# Reading a minibinder's interface with PhoU

The target was the phosphate-specific transport system accessory protein PhoU, from Planctomycetota.

Target sequence: MTRHIEHHIAQLKDSILRFGTIVEESISLSNTALFKQDVVLAQKVIANDAEIDRIEVELEEECLKVLALYQPVAADLRFVVAVLKINNDLERIGDLASNIAKTVSRLTTTGPFKLPQEISIMAKQAEEMVKKSLDAVVKADSDLARQIREEDDVVDAGRQAVHRLVVQQIQESPEKVESLLQINSVSKHLERIADMATNIAEDVIYMVTGEIVRHRHGDDIKST

Starting minibinder: NREEALEEIEEILQFLLKTLEEEEKEYEEDDDVDEEEREKFRRKARRKKGNLNSALERIRKLR

Predicted starting complex, target first:
């Protein structure tokens, strides 16, 4: 009976959206911990990563069961595949948020630290991109998803600026090399969070339109 | 067509497995990742590979 697959599809949608909320909160808390230099909050973010890992595995297993038991086609297949891919991207974002939280503890070892303004800009932009990507999932909004892909430039520019600043500062103050490398690592993690948000946006476009738009020896990929 | 759907599902599962293997290589090569983080990812990847391979086996039996 097709009512069982419809129930599972609805359950998957509810589960991926709840997982998105959990990961979005993890980013927000890791950014807050970074800006406020709050080690206690950072430890909470790190500890919560185990729950994120568990949720990702359970949702993956449910998607794989739906594929095996029901062999969905067309839009249902695209939806299950999109959930699998978004699920992986969300877990990756959670892991990156945890890694940012770990740098808070490392940076505060020698007392309060100073963050370049570019880190604040990147953090706010990456968090906003994740929020928008999840909104695009909720609304099945491929137009919003296409806009998100264009917002990555701010984060990319920030990462390049942080890298140049770190290189310069190491040359001028080599005794600060360890803290400067941690700041560079934060910028790399933030850039990757933004990358994952664009991956989620691409998954929404696939879910809605059925096409993967990419270059392939001059040919477009066609779907049925 | 059931055969076409099963073939497409198998291709998607193989792609996901390949993507996971590429992610593993990325983690092993990332100097910013410490050994505890690598080991945590290795355990997760083994679990996910097991799940993907089990799903592949079930799909292949239906063909």
């Amino acid at each position: 009976m097709t009512r069982h697959i419809e129930h599972h599809i609805a359950q998957l949608k509810d589960s991926i959206l709840r997982f998105g909320t959990i990961v979005e909160e993890s980013i927000s808390l890791s950014n807050t911990a970074l800006f406020k230099q709050d080690v206690v909050l950072a430890q909470k973010v790190i500890a919560n990563d185990a729950e994120i890992d568990r949720i990702e595995v359970e949702l993956e297993e449910e998607c794989l069961k739906v594929l095996a038991l029901y062999q969905p086609v067309a839009a249902d297949l695209r939806f299950v595949v999109a959930v699998l891919k978004i699920n992986n991207d969300l877990e990756r974002i959670g892991d990156l948020a945890s890694n940012i939280a770990k740098t808070v503890s490392r940076l505060t070892t020698t007392g309060p630290f100073k963050l370049p303004q570019e880190i604040s800009i990147m953090a706010k932009q990456a968090e906003e991109m994740v929020k928008k990507s999840l909104d695009a999932v909720v609304k099945a909004d491929s137009d919003l998803a296409r806009q998100i892909r264009e917002e990555d430039d701010v984060v990319d520019a920030g990462r390049q600026a942080v890298h140049r600043l770190v290189v310069q500062q190491i040359q001028e103050s080599p005794e600060k090399v360890e803290s400067l490398l941690q700041i560079n690592s934060v910028s790399k993690h933030l850039e990757r969070i933004a990358d994952m948000a664009t991956n989620i946006a691409e998954d929404v476009i696939y879910m809605v339109t059925g096409e993967i738009v990419r270059h392939r020896h001059g040919d477009d990929i066609k779907s049925t | 067509n059931r055969e076409e759907a099963l073939e497409e599902i198998e291709e998607i599962l193989q792609f996901l497995l390949k993507t996971l293997e590429e992610e593993e290589k990325e983690y092993e090569e990332d100097d910013d990742v410490d050994e505890e983080e690598r080991e945590k990812f290795r355990r997760k990847a083994r679990r996910k590979k097991g799940n993907l391979n089990s799903a592949l086996e079930r799909i292949r039996k239906l063909r």

All the structures and effects that follow were predicted by computation, and none was measured in an experiment.

## The first helix and the connecting loop

The first step, A5S+E8R, left predicted binding about the same. In the binder's first helix, Ser5 hydrogen-bonded to the backbone of target Gln71 and Pro72, while Arg8 rested against target Leu77 as the glutamate had. The starting sequence remained the working design.

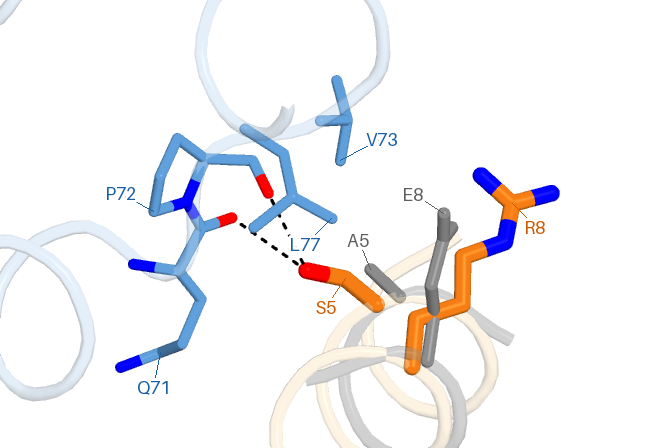
A5S+E8R beside target Gln71, Pro72, Val73 and Leu77, with old side chains in gray, new ones in orange and target residues in blue. The close-ups each come from a single predicted structure, whose polar contacts are dashed; the description keeps to bonds found in a majority of the models.

With D32E+K44N, predicted affinity rose. In the binder's loop, Asp32 had formed a salt bridge with target Lys188, and the longer Glu32 reached Arg159 as well. On the second helix, Asn44 replaced a salt bridge to target Glu91 with a hydrogen bond. The glutamate's reach plausibly helped, though the mutations were not separated. Both entered the working design.

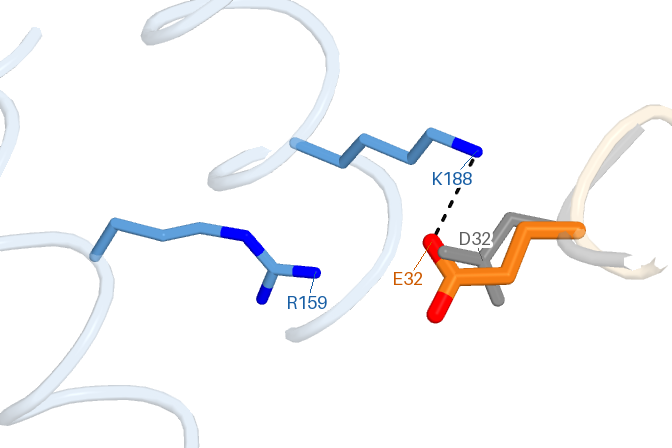
D32E near target Arg159 and Lys188, with the old binder laid onto the new pose.

## The charged face of the second helix

I9M+E32R+R47N+K48E was predicted to diminish binding sharply, and no reliable pose emerged. The binder's Glu32 had paired with basic target residues, and its Arg47 and Lys48 with acidic ones, including Glu56. Reversing two of those charges and removing the third probably spoiled the match. The set was dropped.

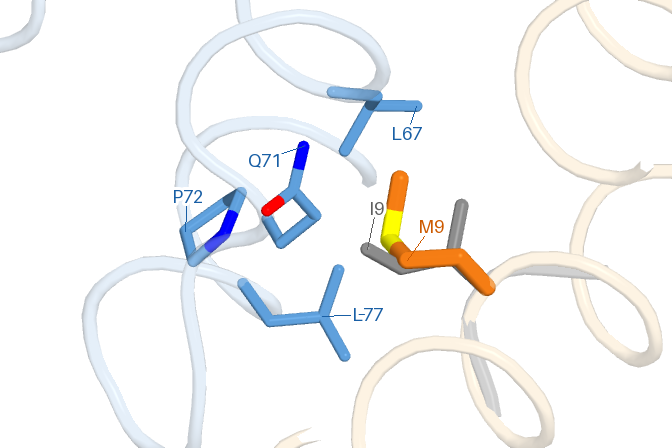
I9M overlaid on the earlier pose, near target Leu67, Gln71, Pro72 and Leu77.

Predicted binding was also much weaker with E23K+K48W, which was set aside. The binder's Lys48 had offered a salt bridge to target Glu56 and a hydrogen bond to Asn88. Tryptophan instead lay against Glu60 and Leu84, apparently a poor exchange. Lys23 only grazed target Asn88, where Glu23 had held no steady contact.

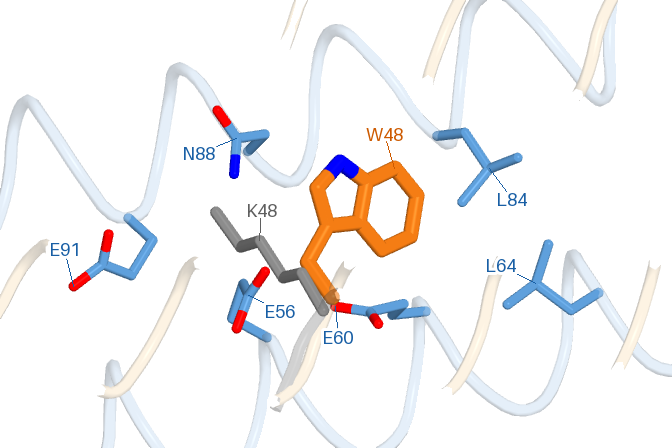
K48W among target Glu56, Glu60, Leu64, Leu84, Asn88 and Glu91.

## Helix ends and nonpolar contacts

The modelled interaction got weaker with F15L+I59W. Binder position 15 made only glancing contact either way. Near the end of the second helix, Trp59 spread from target Ala68 onto Leu67 and Gln71, but salt bridges shifted elsewhere, and binder Glu37 lost target Arg192. The contacts gave no clear cause, and the pair was not kept.

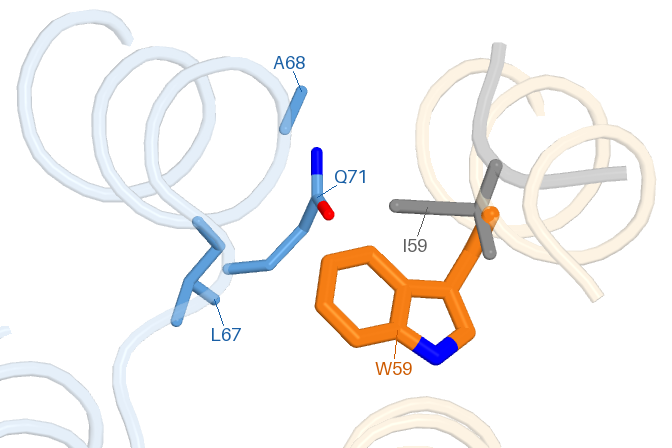
I59W beside target Leu67, Ala68 and Gln71.

A5R+E36V made little difference to predicted affinity. The binder's Arg5 hydrogen-bonded to the backbone of target Gln71 and leaned on Val73, while Val36 gave up a salt bridge to target Lys102. The effects may have cancelled, or both may have been small. The working design stayed as it was.

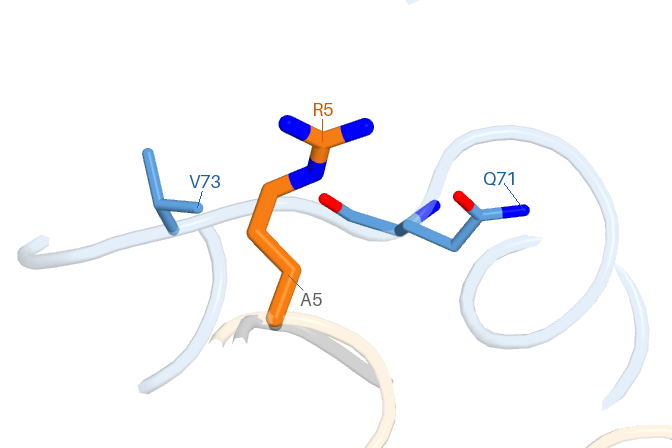
A5R next to target Gln71 and Val73.

Next came E8G+E11A+I12G+N51T, which was predicted to boost binding. The binder's glycines gave up most of their positions' contact with target Leu77 and Val81, and position 11 still had no steady partner. Thr51 packed against target Glu60, where asparagine had made a hydrogen bond.

Meanwhile, binder Ile9 gained target Leu67, Leu16 gained Val81, and Glu23 hydrogen-bonded to Asn88. Glycine usually destabilizes a helix, but smaller side chains may have let this one settle differently against the target. All four mutations were carried forward.

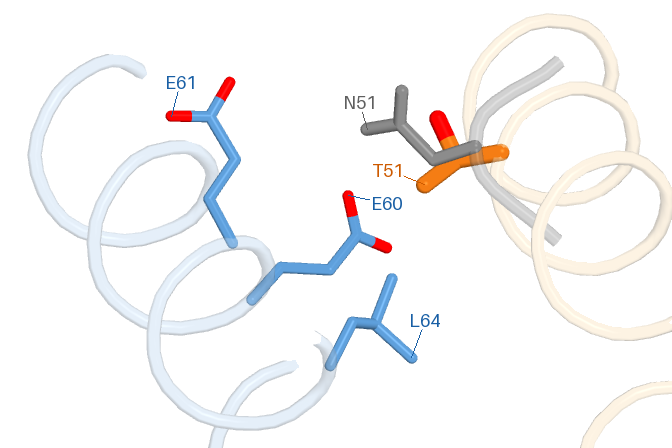
N51T with target Glu60, Glu61 and Leu64.

## The middle of the interface

L16T+E22F+E36D+N44H made predicted affinity fall steeply, left no dependable pose, and was discarded. The binder's Leu16 had nestled against target Val81, Leu84 and Lys85, a surface that a small, polar threonine would probably cover poorly. His44 may also have disturbed the hydrogen bond to target Glu91. Binder positions 22 and 36 had made little contact.

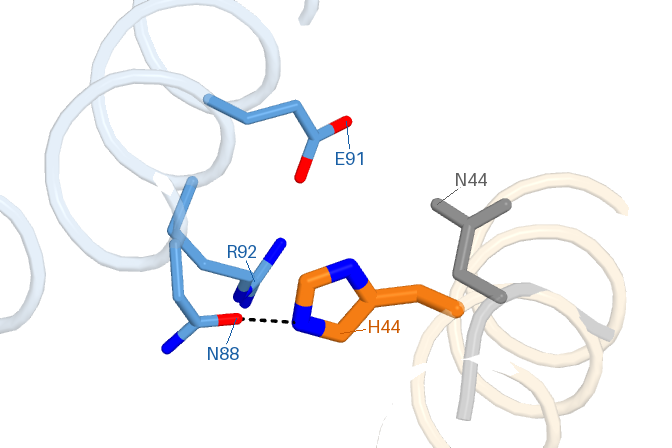
N44H near target Asn88, Glu91 and Arg92.

The E23L+E32D variant was expected to be a much weaker binder and was not kept. Its Leu23 could make neither the hydrogen bond to target Asn88 nor the salt bridge to Arg92. Returning to aspartate in the loop kept target Lys188 but lost Arg159. Either loss of polar contact could have contributed.

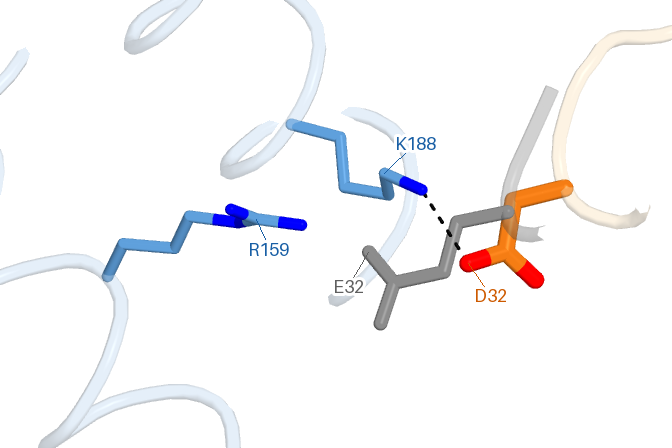
E32D with target Arg159 and Lys188.

## The loop and the binder's tail

For V33S+L62M, predicted binding was stronger. Neither the loop's Ser33 nor the tail's Met62 did more than brush the target, so their own contacts did not explain it. Elsewhere, binder Asp34 regained a salt bridge to target Arg106, Glu23 packed against Arg92 and Glu37 against Asn99, although Glu32 lost its bridge to Lys188. The effect may have been indirect. Both mutations joined the working design.

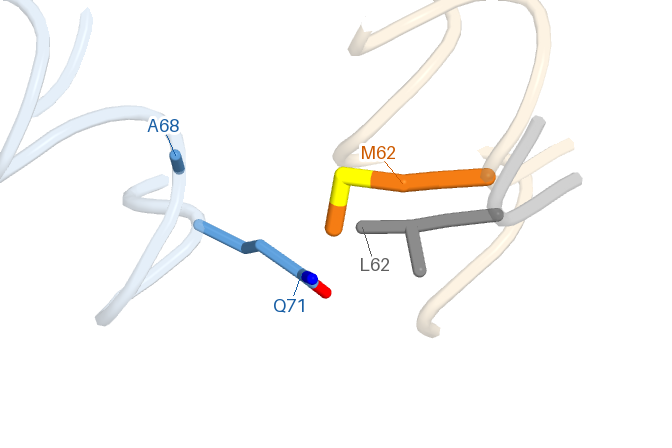
L62M beside target Ala68 and Gln71.

## Around binder position 48

L16M+E32K+R47N+K48Q made the modelled interaction far weaker. The binder adopted a different pose, with Met16 against target Val166, Val167 and Leu181, Lys32 paired with Asp89, and Gln48 at His163. Asn47 had no steady partner. Changing the charges at 32, 47 and 48 had probably undermined the original arrangement, and the set was dropped.

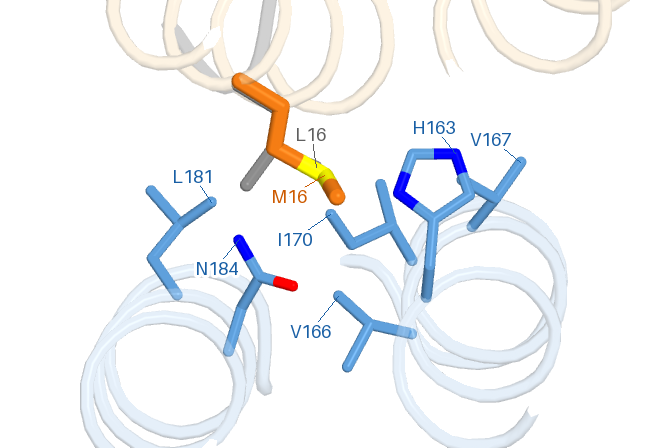
L16M near target His163, Val166, Val167, Ile170, Leu181 and Asn184, with the old binder laid onto the new pose.

With D34T+K48W, predicted affinity fell a long way, and the binder could not be placed with confidence. In the working design, which was retained, Asp34 paired with target Arg106, and Lys48 engaged target Asn88 and Glu91. Neither replacement could form a salt bridge.

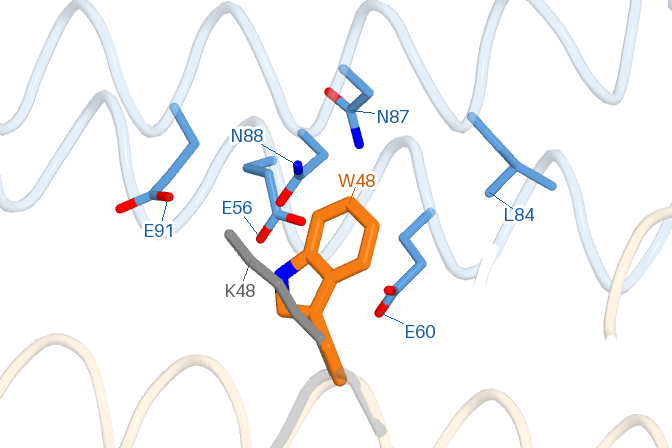
K48W overlaid on the earlier pose, among target Glu56, Glu60, Leu84, Asn87, Asn88 and Glu91.

E22A+K48W was likewise predicted to diminish binding greatly, again without a credible pose. The binder's Glu22 had only skimmed target Arg214 and Thr224, so the likelier cause was a bulky, uncharged ring in Lys48's polar site. This pair was also left behind.

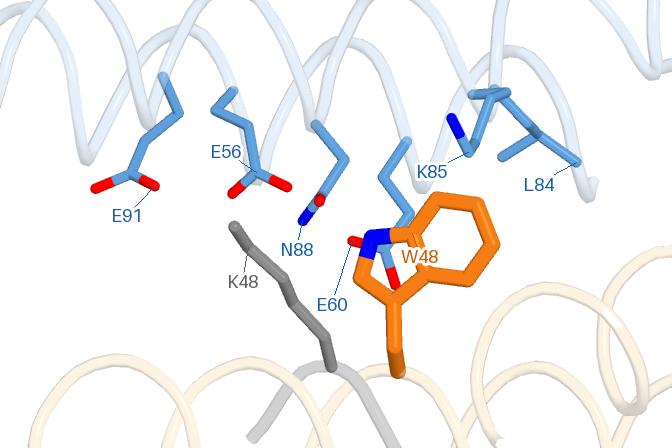
K48W with target Glu56, Glu60, Leu84, Lys85, Asn88 and Glu91.

The next step retried E23K+K48W on the current working design, and predicted binding was again far weaker. No trustworthy pose was found. By now binder Glu23 paired with target Arg92, so a lysine there would face a like charge, and both mutations removed hydrogen-bond partners of target Asn88. Neither was kept.

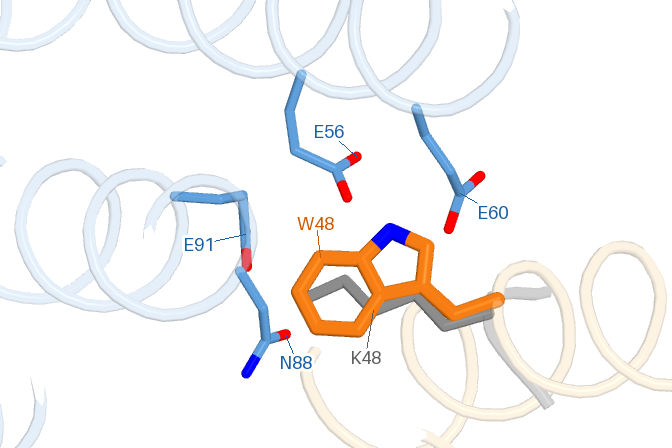
K48W overlaid on the earlier pose, near target Glu56, Glu60, Asn88 and Glu91.

## Packing and polar contacts along both helices

I9M+F41W produced a large fall in predicted affinity and was set aside. The binder's Met9 kept target Leu67 and Gln71 and added Leu77, while Trp41 lay against Arg92 as phenylalanine had. However, binder Leu6 lost Gln71, and Glu23 lost Arg92 and sat near the similarly charged target Asp89. The new side chains may have nudged the first helix out of place.

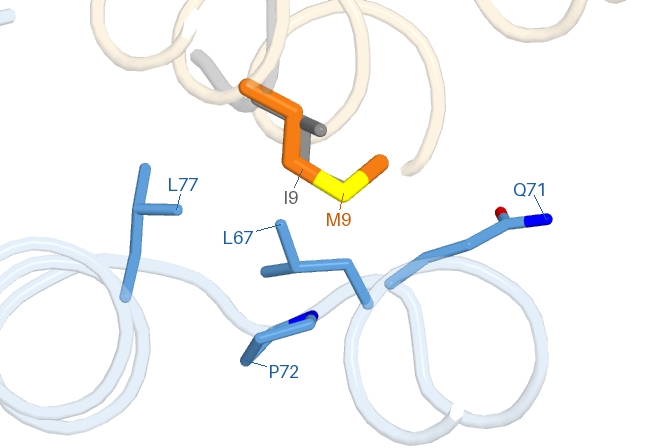
I9M beside target Leu67, Gln71, Pro72 and Leu77.

D30S+K48Y was expected to give a much weaker binder, and its pose was unresolved. Serine removed the loop charge that had paired with target Arg192, while tyrosine removed the one that had paired with target Glu91. Both losses could have mattered, and the working design was unchanged.

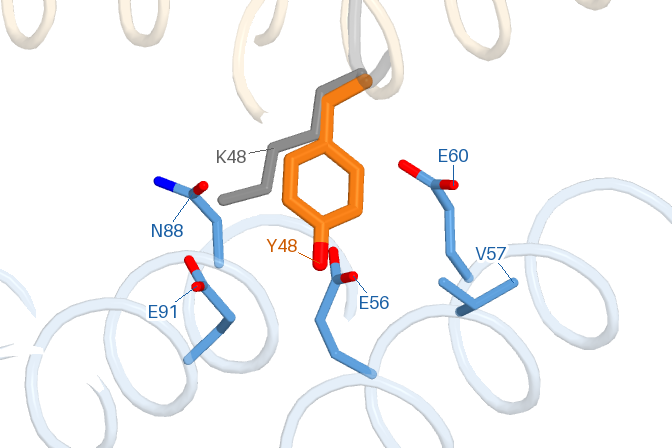
K48Y overlaid on the earlier pose, among target Glu56, Val57, Glu60, Asn88 and Glu91.

With I9Q+E22Q, the modelled interaction got much weaker, so this pair was dropped too. The binder's Gln9 hydrogen-bonded to the backbone of target Leu67 but lost Gln71, and Gln22 had no steady contact. As with I9M+F41W, binder Leu6 left Gln71 and Glu23 lay close to target Asp89, suggesting that the branched Ile9 helped seat the helix.

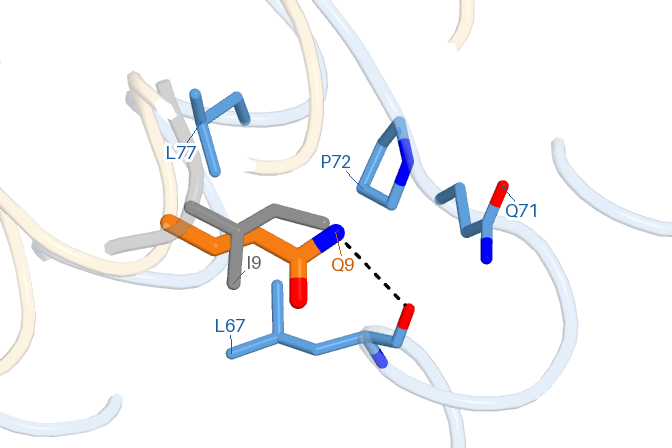
I9Q near target Leu67, Gln71, Pro72 and Leu77.

## The whole interface

The best design combined D32E+K44N, E8G+E11A+I12G+N51T and V33S+L62M. It was predicted to bind far more strongly than the start, with a confidently modelled interface.

Final sequence: NREEALEGIEAGLQFLLKTLEEEEKEYEEDDESDEEEREKFRRNARRKKGTLNSALERIRKMR

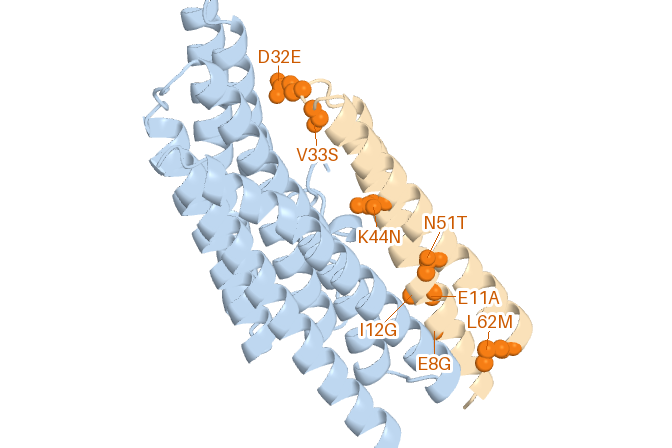
The final complex, with the target in pale blue, the binder in pale orange and the side chains that differ from the start as orange spheres.

What did this target want? Most mutations came in groups, so the lessons for single positions were inferences. The predictions favored aliphatic side chains along the binder's first helix: Leu6 and Ile9 around target Leu67 and Gln71, and Leu16 against Val81, Leu84 and Lys85. Small residues were accommodated at binder positions 8 and 12.

Elsewhere, they favored matched charges. Binder Glu23 met target Asn88 and Arg92, with Phe41 also resting on that arginine. The loop's acidic Asp30, Glu32 and Asp34 faced target Arg192, Arg159 and Arg106, respectively. On the second helix, basic Lys40, Arg47 and Lys48 met the target's acidic stretch, including Asp53, Glu56, Glu60 and Glu91, with neutral, polar Asn44 and Thr51 alongside.

The predictions argued against replacing binder Lys48, Glu23 or Ile9, swapping Leu16 for threonine or methionine, or removing the loop's negative charges, since every variant that did so had much weaker predicted binding. An added hydrogen bond or a bigger aromatic ring was no guarantee of a predicted gain, especially when it came at the cost of an existing charge pair.